The target is the UPF0738 protein D0469_13030 from Bacillaceae: MKQKVTIAKAEWRGSELALVPGNETDLSVLKPKGQLLVDSDGLSFIYITEDDEDYIYISLPEAIWPELNVALRENSSVVAVSGGTQLELIGIHSELEYLIENIKGNGNYGEELVKRVEEIFFAESEF

The starting design is a 63-residue minibinder: MASLEELGREVAGEKGVDEKEVLRVARQKMPDVEGFWSERDQNLNILRLAKRQLREEQAAAAQ

Predicted starting complex, target first:
């Protein structure tokens, strides 16, 4: 089973969205792969990274999706940060855009995942 | 639980994507993309990645 790093919170550092893992993680050994996957039961997206041995999965739970949506719309850099290390999630904008379009209206992903994606990324929500 | 083949037919039918080619690429990727998610999610993830790879291969071949 591949290792999983779960993001616990998202914070803005100026125009950059910082994603903070729940457990301290040495991000300097990870290489970003620029691909997103879905974990529908966990209501999360999975960003693929790798170290020298295997894939390391960064879990992006739905709690941080509103901030991911802002970063997508504003084309803001998205960076994982932990301890003195960080990792830019290259390719996440195009991957997220492709993924949420694939999920939209697609009952194969399950009712709750589809509903949350539509509410957060496709809501007619203006201030 | 929908099988890879059942989901592949849905993907092909909705977008005009060649079912045989999508399933070929999906089976190639299956060993590389495994995780803690359900088999349903695995099949969906693999098919989505396969469809994207086919578009990239077709674009590269047209150059």

The site spans target strands bearing L37, V38, D39, I46 and Y57, and helices bearing S40, E95, Y98, N102, N108 and Y109. The binder meets it mainly through helix 3 and the preceding loop. All structures and effects on binding described here come from prediction, not from laboratory measurement. Each round edits the best design so far, the incumbent, and is judged against it.

## Round 1: R40→K

For R40→K, the predicted verdict on binding is neutral. Lysine at this helix 3 position keeps arginine's hydrogen bond to target S40, so either long, basic side chain appears to serve. The starting design remains the incumbent.

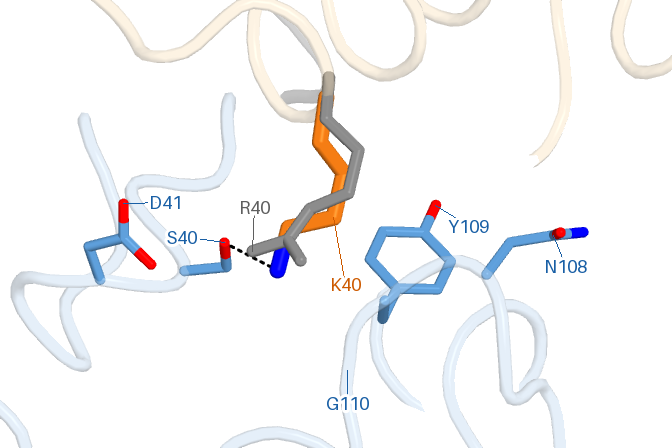
Binder edit R40→K, with the old side chain in gray, the new in orange, and target residues including S40 and Y109 in blue. Only one of the repeated predictions is pictured each time, with dashes for its possible hydrogen bonds; some don't hold up in repeat predictions, and the text doesn't count them.

## Round 2: R48→M

The R48→M variant is predicted to bind on par with the incumbent and is not kept. In helix 3, arginine hydrogen-bonds to the backbone of target L36 and lies against Y98, L99 and N102. Methionine touches target L37, Y98 and L99, and this nonpolar contact may offset the lost bond.

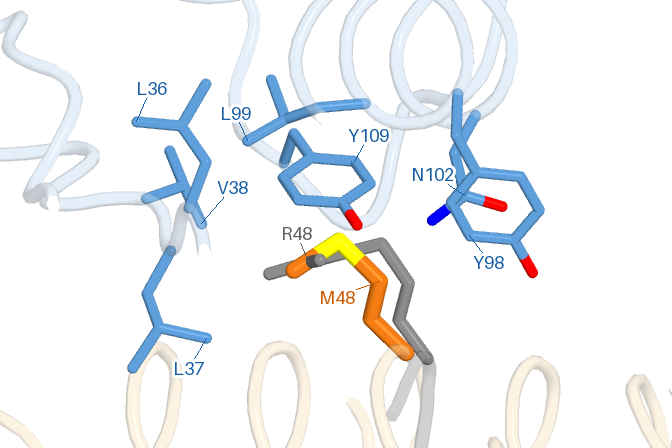
R48→M beside target L36, L37, Y98 and L99.

## Round 3: R48→Y

Once R48→Y is made, the modelled interaction with the target is strengthened. Tyrosine retains the contacts with target Y98, L99 and N102, adds L37, and hydrogen-bonds to the backbone of L99 instead of L36. A rigid ring with a polar tip plausibly suits this mixed surface. The edit is carried forward.

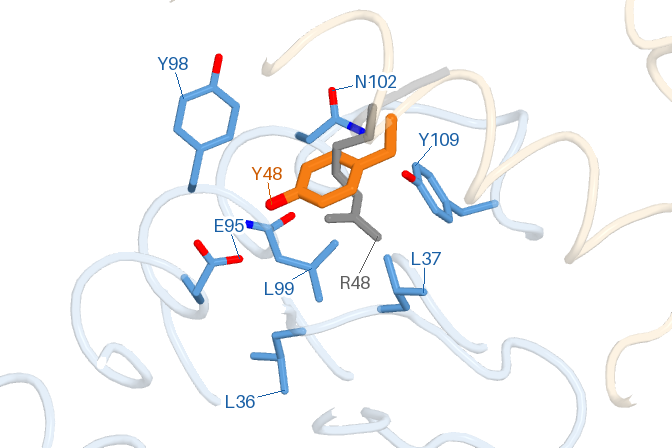
R48→Y among target L37, Y98, L99 and N102.

## Round 4: N45→W

For N45→W, the model expects binding to fall. Both residues rest on target L37 from helix 3, but only asparagine hydrogen-bonds to the backbone of target V38. Bulk seems a poor substitute for that bond, and asparagine stays.

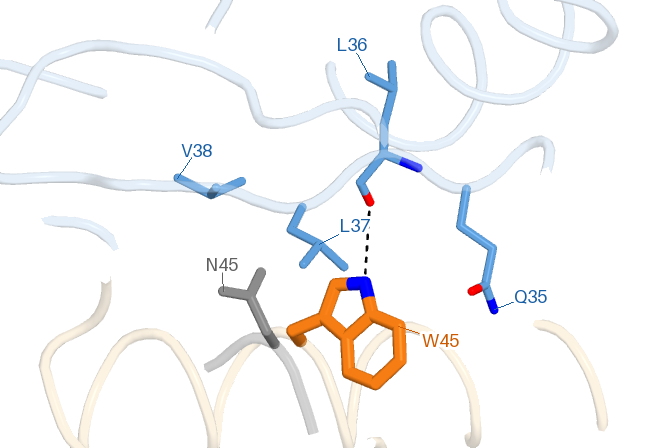
N45→W beside target L37 and V38.

## Round 5: D41→L and K51→H

Weaker binding is computed for D41→L with K51→H, and neither helix 3 edit is kept. Leucine still touches target S40 but gives up aspartate's hydrogen bonds to its side chain and backbone. Histidine preserves lysine's bond to target N102. The contacts change more at position 41, although the two effects cannot be separated.

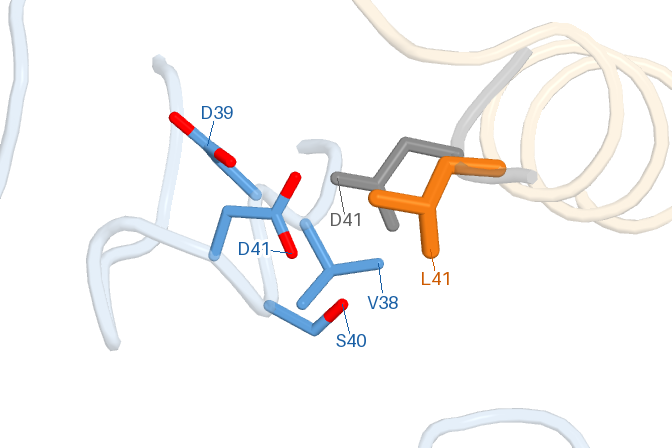
Binder D41→L beside target D39 and S40.

## Round 6: L44→A

With L44→A, binding holds steady in the model. Alanine in helix 3 still reaches target N108 and Y109, suggesting that leucine's bulk is dispensable. Elsewhere, binder L7 and E10 lose contact with target N108, while binder P31 gains packing on the target's strands. The incumbent stands.

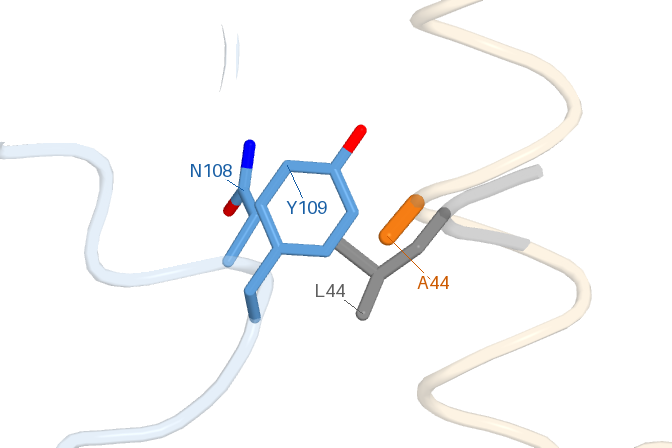
L44→A beside target N108 and Y109.

## Round 7: Y48→N

The predicted binding verdict on Y48→N is unfavorable. Asparagine forms a hydrogen bond to target Y109 but loses the ring's contacts with target L37, Y98, L99 and N102. It is probably too short to cover the surface that arginine, methionine and tyrosine all reach. Tyrosine is retained.

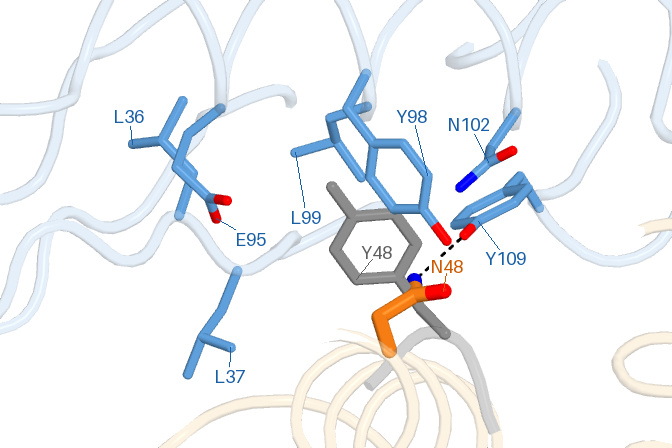
Y48→N among target L37, Y98, N102 and Y109.

## Round 8: R40→K

R40→K, now made alongside binder Y48, is predicted to leave binding level with the incumbent. Arginine's hydrogen bonds to target S40 and the backbone of N108 and Y109 give way to simple packing against Y109. Those bonds apparently bring little net benefit here, and the incumbent is unchanged.

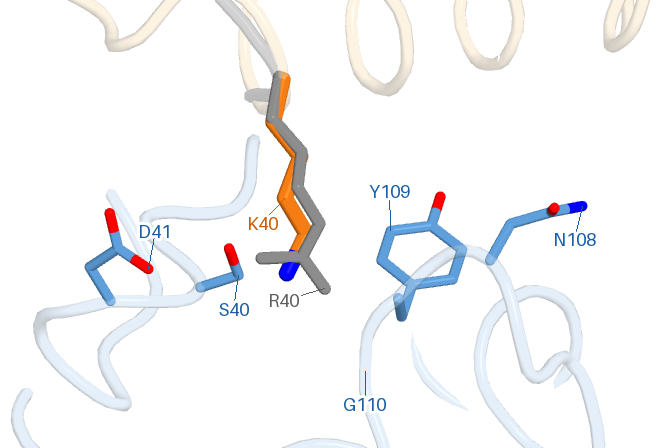
R40→K near target S40, N108 and Y109.

## Round 9: W37→F

Once W37→F is made, the predicted interaction is greatly strengthened. In the binder's loop, tryptophan lies against target D39, I46 and Y57. Phenylalanine keeps the latter two and trades D39 for L37 and V38, while binder F36 regains target I46. The smaller ring seems to settle better onto the nonpolar face of the strands. The edit is carried forward.

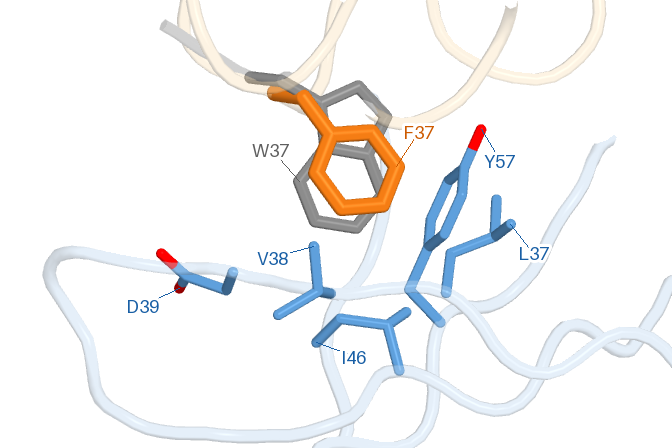
W37→F against target L37, V38, I46 and Y57.

## Round 10: L7→K and R40→K

For L7→K with R40→K, the model expects binding to fall. Binder K7, in helix 1, still touches target N108. Binder K40 keeps the bond to target S40 and gains a salt bridge with target D41, but loses the backbone bonds to N108 and Y109. R40→K alone is neutral in earlier backgrounds, which casts suspicion on L7→K without isolating it. Neither is kept.

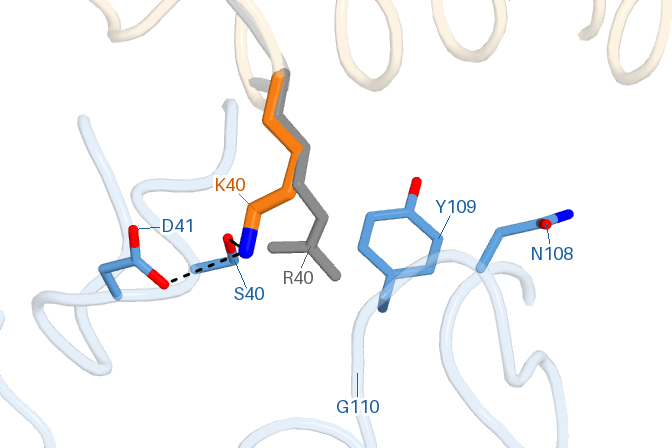
R40→K near target S40, D41, N108 and Y109.

## Round 11: L49→A

The computed result of L49→A is weaker binding. Leucine in helix 3 covers target L37, whereas alanine only grazes Q35, and binder F37 also loses contact with target Y57. The shorter side chain probably leaves a gap over the strand, and the incumbent stands.

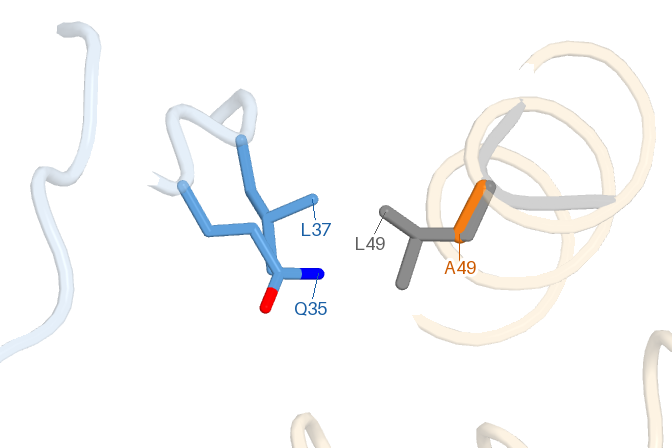
L49→A beside target Q35 and L37.

## Round 12: D32→I

With D32→I, binding rises according to the model. This helix 2 residue gives up a hydrogen bond to target Y55 but still leans on that ring, keeps its backbone bond to target Y57, and now reaches target I48. A branched hydrocarbon likely suits this largely nonpolar patch better than a charge does. The edit is carried forward.

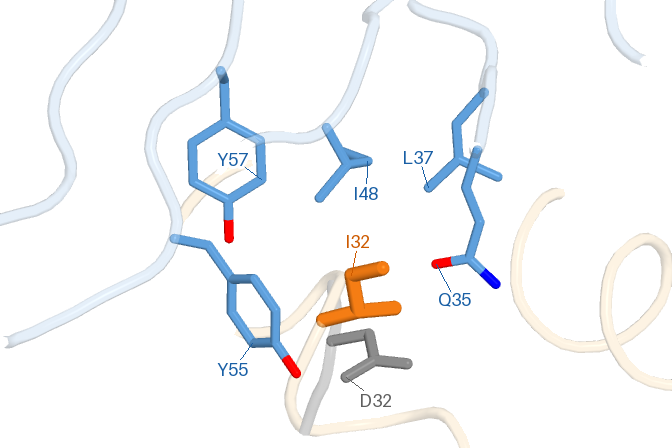
D32→I against target I48, Y55 and Y57.

## Round 13: L49→Q and K51→A

For L49→Q with K51→A, the predicted binding verdict is favorable. Glutamine preserves the contact with target L37 and adds hydrogen bonds to target Q35 and E95. Alanine loses lysine's bond to target N102 and scarcely meets Y98, but binder K15, from helix 1, now engages both. Binder Y48 also shifts, losing its packing on target L37 and its bond to L99. The gain belongs to the pair, and both edits are carried forward.

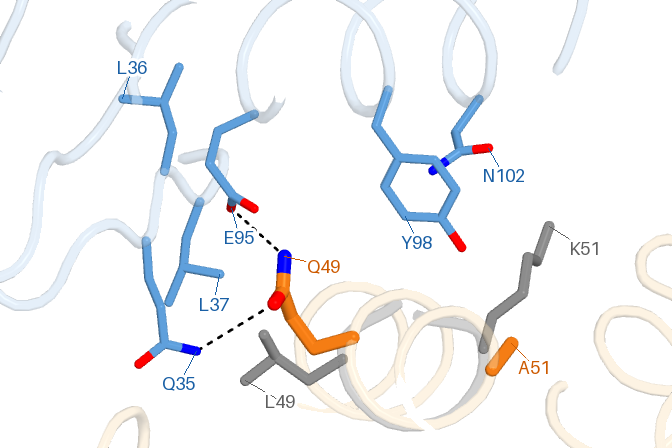
L49→Q and K51→A with target Q35, L37, E95, Y98 and N102.

## Round 14: L44→M

The L44→M variant is expected to bind about as well as the incumbent and is not adopted. Methionine meets target N108 and Y109 just as leucine and alanine do, which suggests a position tolerant of different sizes.

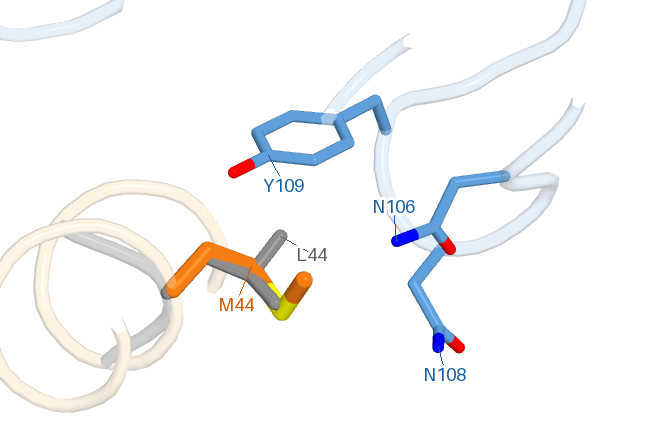
L44→M beside target N106, N108 and Y109.

## Round 15: P31→K

Once P31→K is made, the modelled interaction is preserved. Proline in helix 2 only brushes target Y55 and Y57, and lysine has similarly faint contact with Y55. The position appears peripheral, and proline stays.

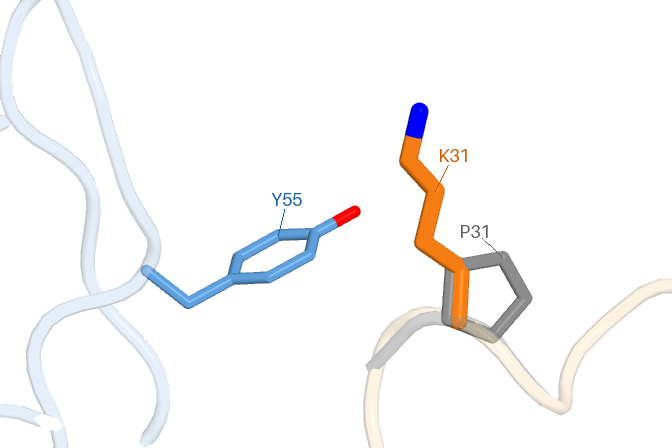
P31→K near target Y55.

## Round 16: D41→R

For D41→R, the model expects binding to fall sharply. Arginine removes a like-charge pairing with target D39 and forms a salt bridge with the target's own D41. However, it loses the packing on D39 and the bond to the backbone of target S40, and binder L7, K15 and F37 each lose a contact. The long, charged side chain may disturb how the binder sits. Aspartate is retained.

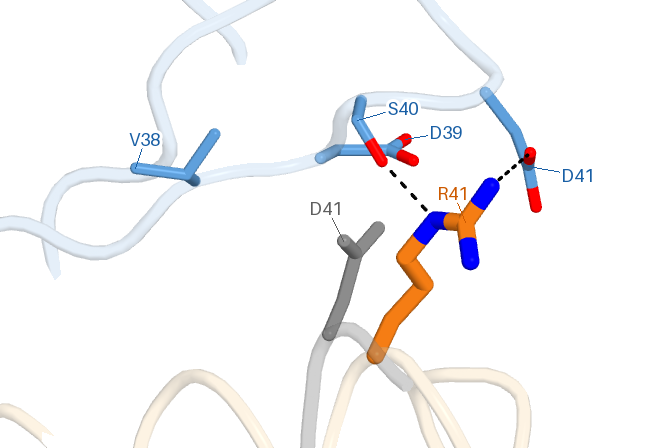
Binder D41→R beside target D39, S40 and D41.

## Round 17: F36→R and A51→K

Much weaker binding is computed for F36→R with A51→K, and neither is kept. The loop phenylalanine lies against target K2, K4, I46 and Y57. Arginine retains only the Y57 packing and gains a salt bridge with target D54, while bringing positive charge close to K2. Lysine at 51, like alanine, hardly reaches target Y98, and binder K15 loses its contacts with target Y98 and N102. Either edit could contribute.

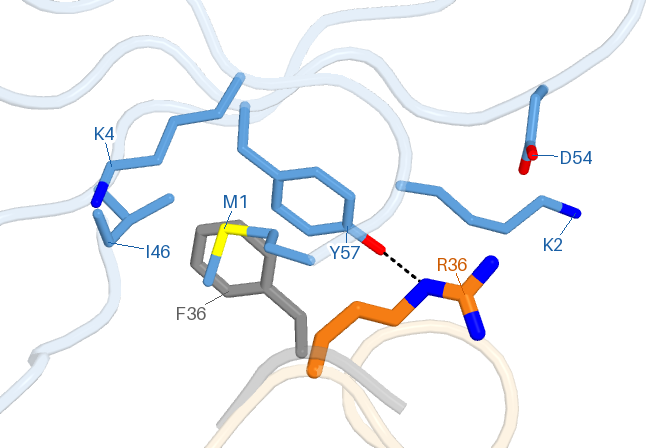
F36→R among target K2, K4, I46, D54 and Y57.

## Round 18: D41→Y

With D41→Y, predicted binding holds steady. Tyrosine exchanges aspartate's hydrogen bonds to target S40 for packing against target S40, D41 and Y109. This broader contact, which neither leucine nor arginine achieves, may compensate, although the contacts do not fully explain why arginine fares so much worse. The incumbent stands.

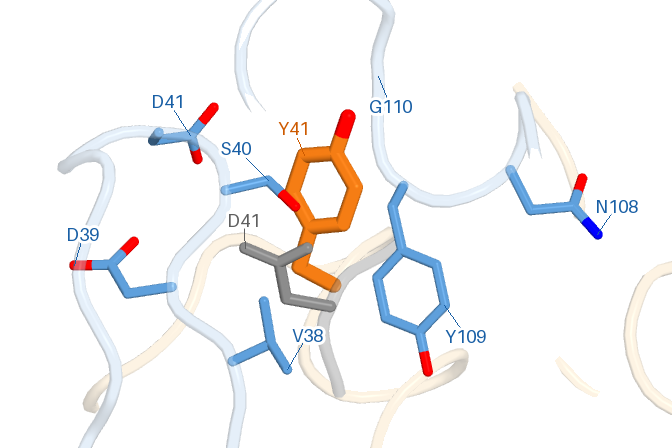
Binder D41→Y beside target D39, S40, D41 and Y109.

## What the predictions favor

The best design is the incumbent from round 13, which carries D32→I, W37→F, R48→Y, L49→Q and K51→A. It ranks far above the start in predicted binding, and its interface is modelled with confidence.

Its sequence is: MASLEELGREVAGEKGVDEKEVLRVARQKMPIVEGFFSERDQNLNILYQAARQLREEQAAAAQ

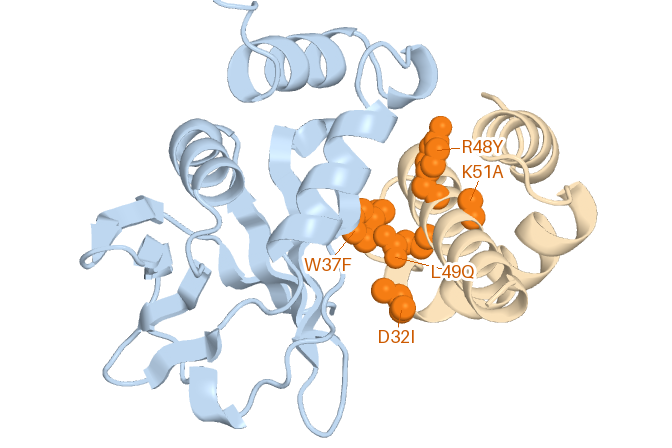
The final complex, with the target in pale blue, the binder in pale orange, and side chains that differ from the start as orange spheres.

Against the target's strands, the predictions favor well-fitted nonpolar side chains: isoleucine at binder position 32, and phenylalanine at 36 and 37. Phenylalanine is much preferred to tryptophan at 37, while the evidence at 36 comes from a paired edit.

Along binder helix 3, they favor residues that combine packing with hydrogen bonds. Position 41 suits aspartate bonded to target S40, with tyrosine an equal alternative, and 45 suits asparagine bonded to the backbone of target V38. Position 48 prefers tyrosine, which in the final model contacts target Y98, N102, N106 and Y109. Position 49 appears to need enough length to reach target L37, with glutamine favored when paired with alanine at 51. Binder R52 forms a salt bridge with target E95 but is untested. Positions 31, 40 and 44 tolerate the single edits tried.

The predictions disfavor short side chains at binder positions 48 and 49, tryptophan at 45 and especially arginine at 41, as well as the pairs D41→L with K51→H, L7→K with R40→K, and F36→R with A51→K. In these models, a new salt bridge is no guarantee of tighter binding when packing or hydrogen bonds to the target's backbone are lost along with it.